# Substitutions in a minibinder against an Aquificales 4VR domain protein

The target is a 4-vinyl reductase (4VR) domain-containing protein from Aquificales.

Target sequence: MKDQEVLSRVRIFLREEGVIVPKGPIKEFYSQLMKLSGFGIGGLLVFSGKKAGKMAGTYIKSIVGDENPSVEKVADYVSAFLEETGICKVENYELSDSQIIFKVKDSIFAQDVDNKKPVCMPLSGALAGVFEEVTKKEWDCREIECQAQGKERCIFEIKLKH

Starting binder sequence: SEFDALSAKVDEVFDYNIGQVREAGKNGDKDDIKMEKDMKKVKKSMKKEVKKQKKKKDKEKGLKKATSLLLLITMLLKFFIALINAN

All structures here are models, and every effect on binding is predicted by scoring them rather than measured.

## Around the target's F39, L44 and F47

Step 1 makes the binder substitutions E49I and N87Y, and predicted binding is weaker. In the starting binder, E49 on helix 2 rests against target F39, while the terminal N87 only grazes target K51 and M55. The variant cannot be placed reliably on the target, so contacts cannot explain the loss. The starting design remains the parent sequence, on which the next step is built.

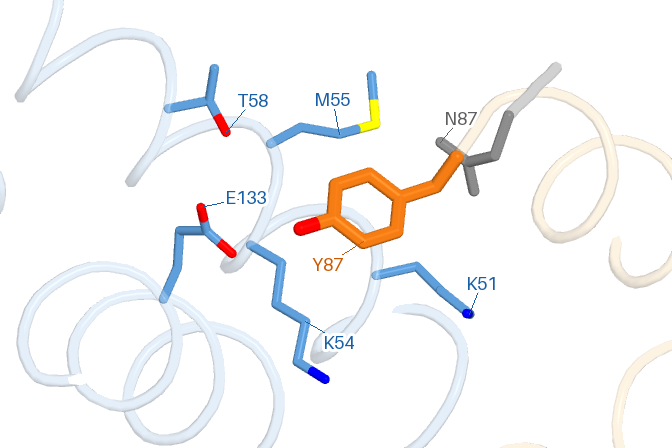
Binder N87Y near target K51, K54 and M55, with the old side chain in gray, the new one in orange and target residues in blue. Throughout, dashed lines are the polar contacts of just the one model drawn; the text counts only contacts that most of the models share.

Step 2, M35R with N87E, scores below the parent sequence and is dropped. Binder M35 on helix 2 lies against target L44 and F47, a nonpolar patch that probably suits a charged arginine poorly. This is only an inference, since the variant's position on the target is again uncertain and the terminal residue changes too.

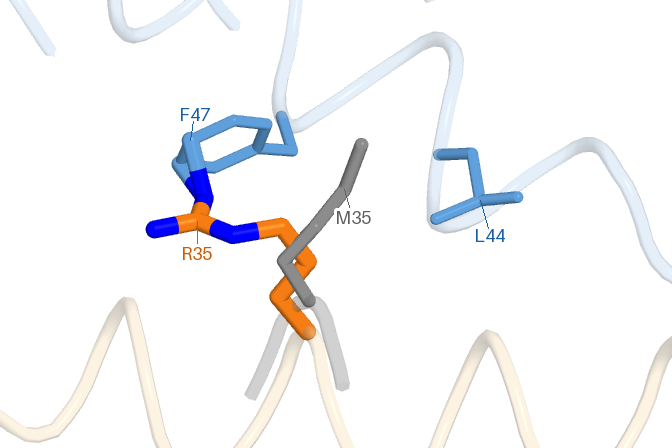
Binder M35R beside target L44 and F47.

Step 3 pairs D38N with E60K for a predicted gain, and both are carried forward. On helix 2, binder D38 touches target G43, and the neutral asparagine reaches target L44 as well. Binder position 60, on helix 3, has no lasting contact before or after, and binder I84 leaves target F47. The contacts do not show which substitution helps.

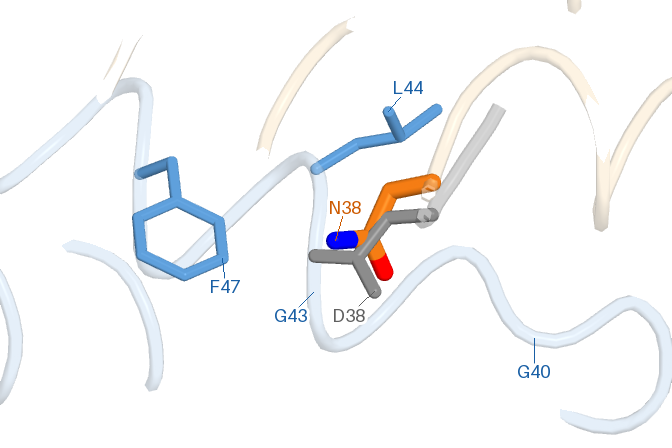
Binder D38N with target G40, G43, L44 and F47.

Step 4 introduces S45N and L69Q, and predicted binding is much stronger, so both join the parent sequence. Like the serine, binder N45 on helix 2 lies against target F39, but it adds a hydrogen bond to that residue's backbone. Binder Q69 on helix 3 keeps the leucine's contacts with target L36 and F39. Elsewhere, binder N38 hydrogen-bonds to the target's L44 backbone, and binder V42 and M75 meet target F39 and F29, respectively, while binder L72 and L76 lose target L33 and I41. The longer asparagine plausibly helps by reaching a backbone group that serine misses, though neither substitution is tested alone.

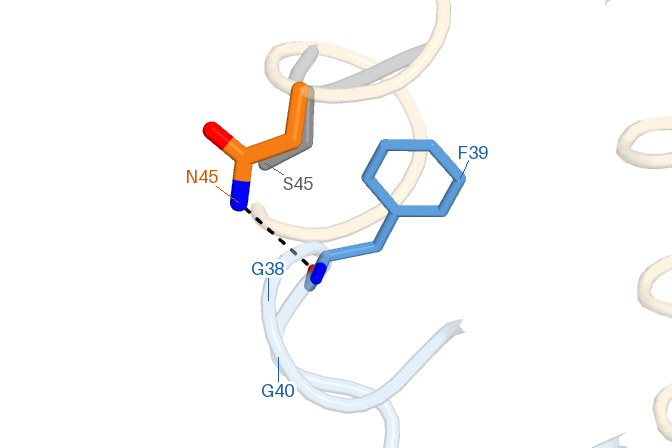
Binder S45N next to target G38, F39 and G40.

Step 5, M35Q with L77S, is computed to be unfavorable and is not kept. Binder Q35 still touches target F47 but gives up target L44, and the short S77 on helix 3 also loses the leucine's contact with L44. Binder D29 loses its salt bridge to target K51, and binder N38 its backbone hydrogen bond. Both substitutions take nonpolar cover away from target L44, which is a likely cost.

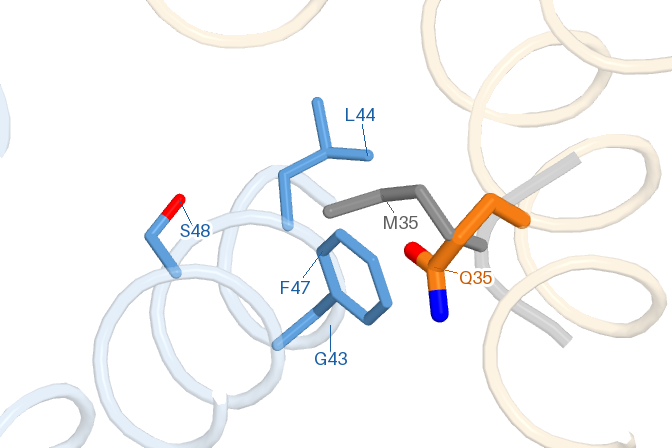
Binder M35Q among target G43, L44, F47 and S48.

## The binder's helix 3 face and its neighbors on helix 2

With Q69F and I84D in step 6, predicted binding is essentially unchanged, and the parent sequence stays. Binder F69 meets the same target residues as the glutamine, L36 and F39. Binder I84 only brushes target K51, whereas D84 forms a salt bridge with it. Binder M39 and V42 meanwhile lose target L44 and F39, so gains and losses may cancel.

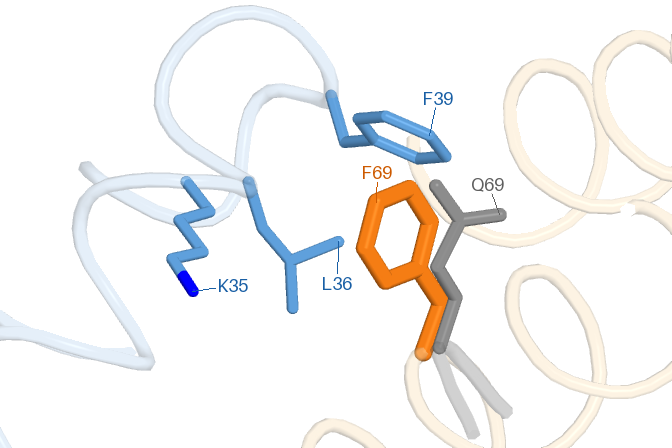
Binder Q69F with target K35, L36 and F39.

Step 7, L76M with L83I, scores about level with the parent sequence and is set aside. Binder position 76 shifts from target L44 and L45 to L33 and I41, and position 83 from target S48 and K51 to K51 and A52. Binder F80 trades target F47 and K51 for L44 and L45, and binder N38 loses its hydrogen bond. Both new side chains are hydrophobic and similar in size to leucine, which may be why the packing rearranges at no net cost.

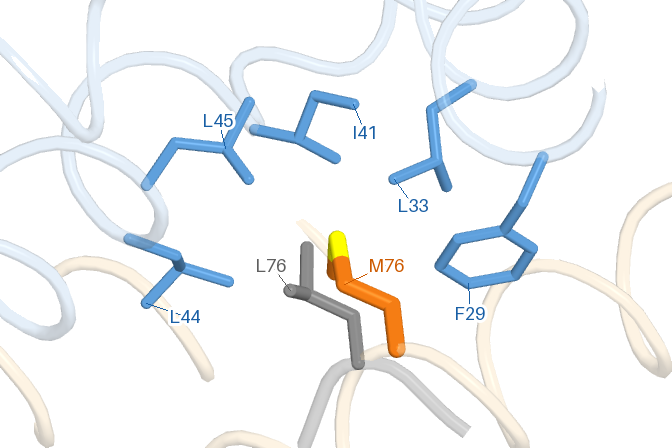
Binder L76M surrounded by target F29, L33, I41, L44 and L45.

Step 8 makes the single substitution F80I, which is superior by the score and enters the parent sequence. The binder's phenylalanine on helix 3 lies against target F47, S48 and K51, whereas the isoleucine sits on target L44 and F47. Binder I84 regains target F47, while binder K34 moves away from that ring and from the like charge of target K161. Binder N38 loosens its contact with target G43. The smaller, branched side chain appears to fit the nonpolar patch better than a rigid ring does.

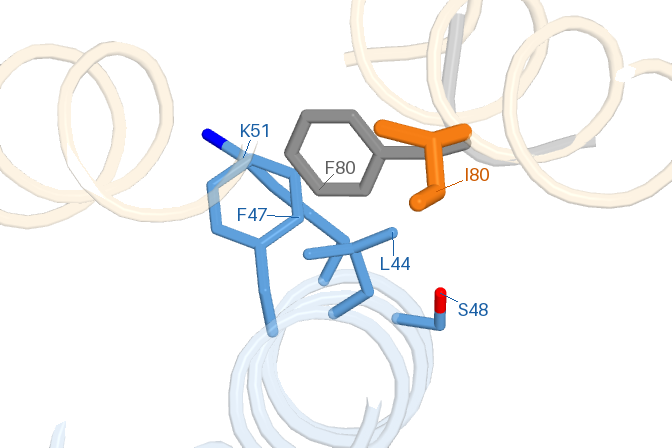
Binder F80I facing target L44, F47, S48 and K51.

Step 9 combines V42L and M75A for a predicted loss, and neither is kept. On helix 2, binder L42 retains the valine's contacts with target I41 and L44 and adds F39. On helix 3, binder A75 no longer reaches target F29, which the methionine touches. Uncovering that ring may be the cost, although the larger leucine could also crowd its site.

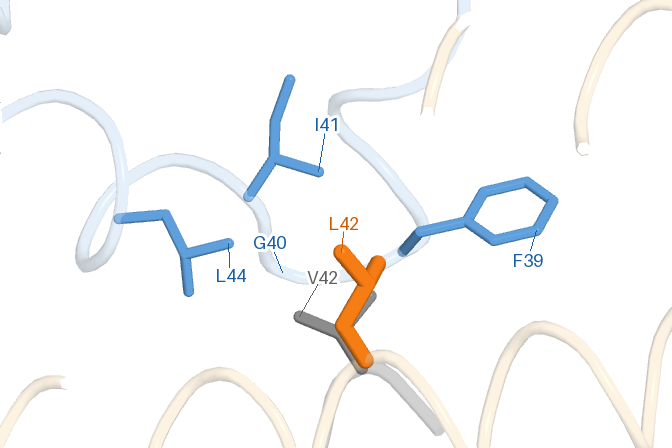
Binder V42L with target F39, G40, I41 and L44.

Step 10, N38D with I73L, scores above the parent sequence and replaces it. Binder position 38 returns to its starting aspartate, and at this stage either residue only skims target G43 and L44. Binder L73 on helix 3 touches target L36 and F39 as the isoleucine does, and nearby binder L76 gains target I41. Leucine's different branching may let the helix settle more snugly. The reversal also suggests that asparagine is not essential at position 38.

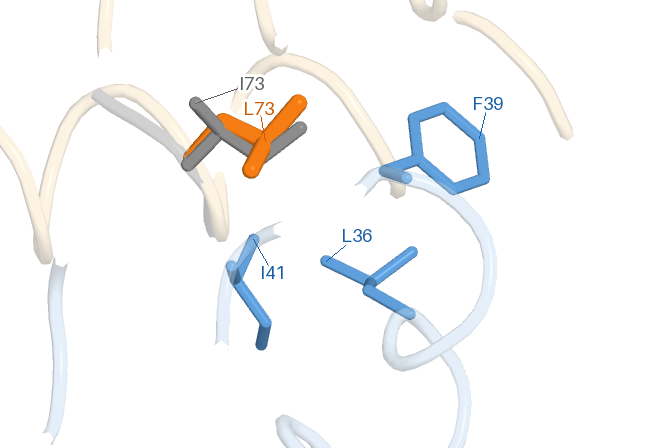
Binder I73L beside target L36, F39 and I41.

## The binder's acidic cluster and the target's K51

Step 11 brings D29N and M35Q, a pair that is inferior by the score and is discarded. Binder D29, in the loop before helix 2, forms a salt bridge with target K51, while the neutral N29 has no stable partner. Binder Q35 keeps both target L44 and F47 this time, and binder D38 takes up contact with L44 as binder V42 loses it. The missing charge pair and a polar amide on a nonpolar patch could each contribute.

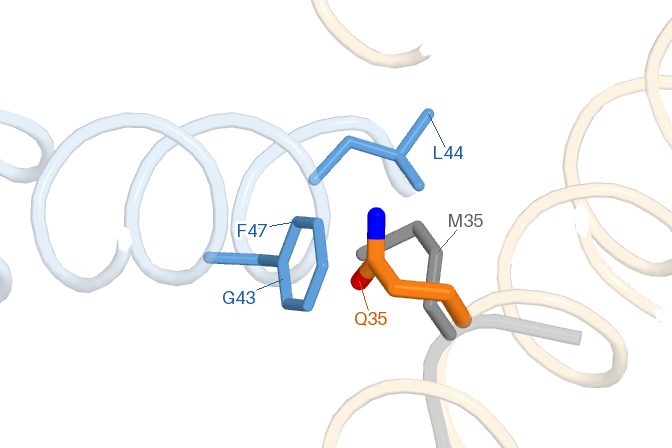
Binder M35Q near target G43, L44 and F47.

Step 12, D32L with M35L, makes no clear difference to predicted binding, so the parent sequence stands. At binder position 32 on helix 2, a salt bridge to target K51 gives way to packing against target F47. Binder L35 covers target L44 and F47 as the methionine does. Smaller contacts come and go elsewhere. Leucine seems acceptable at position 35, and the added nonpolar contact may offset the lost salt bridge.

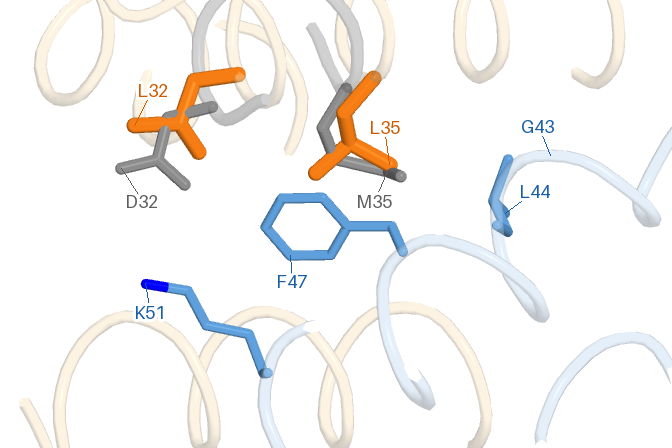
Binder M35L and D32L with target G43, L44, F47 and K51.

## The nonpolar center and its charged rim

Step 13 makes K41Q and M75V, is computed to be roughly neutral, and is not carried forward. Binder K41 on helix 2 only grazes target F39 and G40, and Q41 grazes F39 alone. Binder V75 preserves the contact with target F29 that alanine loses in step 9. This fits the idea that position 75 needs enough nonpolar bulk to reach that ring.

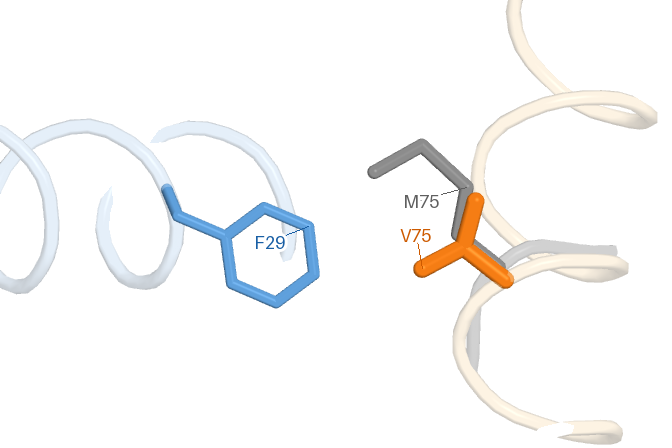
Binder M75V next to target F29.

Predicted binding is weaker with L73I and I84S in step 14, and the parent sequence is retained. Binder I73 still meets target L36 and F39, but binder L76 loses target I41, mirroring step 10. Near the end of helix 3, the small, polar S84 only brushes target F47 and K51, whereas the isoleucine rests on F47. Binder L83 also loses target K51. Looser packing at either site could account for the result.

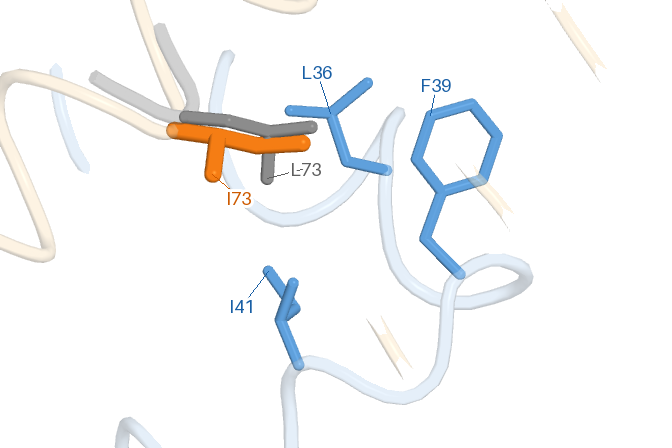
Binder L73I with target L36, F39 and I41.

Step 15, E49H with L76K, gives a large predicted loss and is dropped. Binder H49 stays against target F39, as the glutamate does. Binder L76 nestles among target L33, I41, L44 and L45, but K76 keeps only L33 and I41, and binder L73 loses target F39. Burying a charge among hydrophobic side chains is generally costly, making the lysine the likelier cause, especially as methionine appears tolerated there in step 7. A contribution from H49 cannot be excluded.

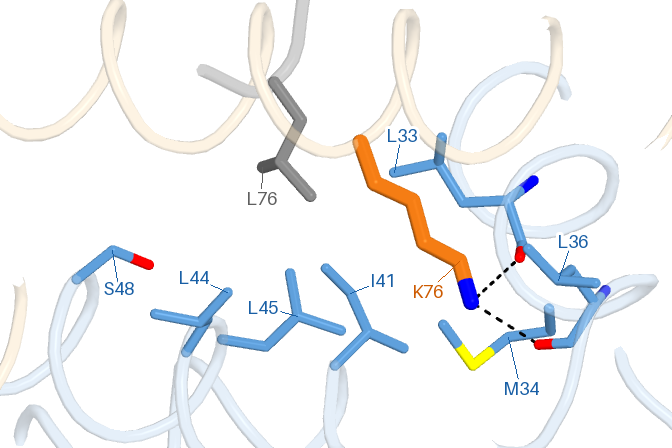
Binder L76K among target L33, L36, I41, L44 and L45.

Step 16, D31K with M46L, scores below the parent sequence and is not adopted. Binder D31, early in helix 2, lies against target F47 and K50 and forms salt bridges with target K50 and K54, despite the nearby like charge of target E132. Binder K31 holds no persistent contact, while binder L46 touches target F39 just as the methionine does. The charge reversal probably matters more, since it replaces attraction to the target's lysines with repulsion.

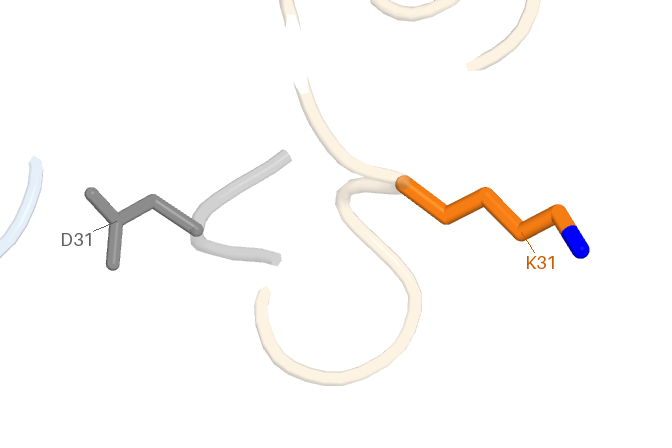
Binder D31K, with the old binder overlaid on the new pose and no target residue near enough to draw.

## The interface as a whole

The best design is the one from step 10, which scores far above the start. It carries S45N, E60K, L69Q, I73L and F80I.

Final binder sequence: SEFDALSAKVDEVFDYNIGQVREAGKNGDKDDIKMEKDMKKVKKNMKKEVKKQKKKKDKKKGLKKATSQLLLLTMLLKFIIALINAN

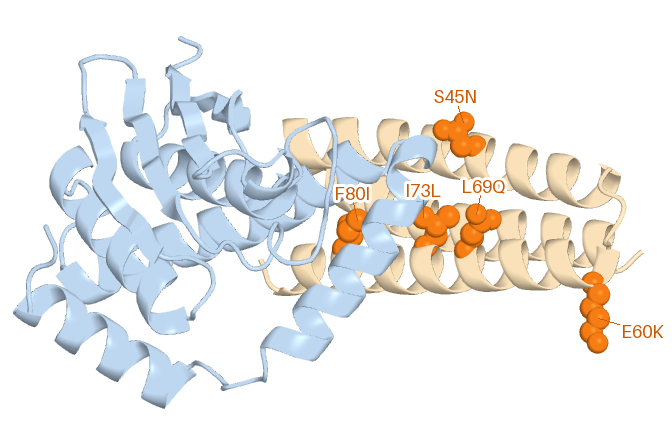
The final complex, with the target in pale blue, the binder in pale orange and side chains that differ from the start as orange spheres.

The predictions favor a binder with a hydrophobic face over target L33, L36, F39, I41, L44, L45 and F47. On binder helix 2, this means methionine or leucine at position 35, alongside V42 and M46. On helix 3, it means leucine at 73, leucine or methionine at 76, and isoleucine at 80, with methionine or valine at 75 reaching target F29. Binder I84 extends this face to target F47, though an aspartate there that pairs with target K51 appears tolerable.

At the edges, the predictions favor binder N45 for its hydrogen bond to the target's F39 backbone, together with Q69. They also favor acidic binder residues at 29 and 31, facing target K50, K51 and K54. The salt bridge from binder D32 seems more replaceable.

The predictions argue against lysine at binder position 76 or 31, polar or charged side chains at 35, and small residues that give up packing at 75, 77 or 84. Variants that replace binder E49 or N87 also score lower, for reasons the contacts leave unclear. Only F80I is tested alone, so the other preferences are inferred from paired substitutions.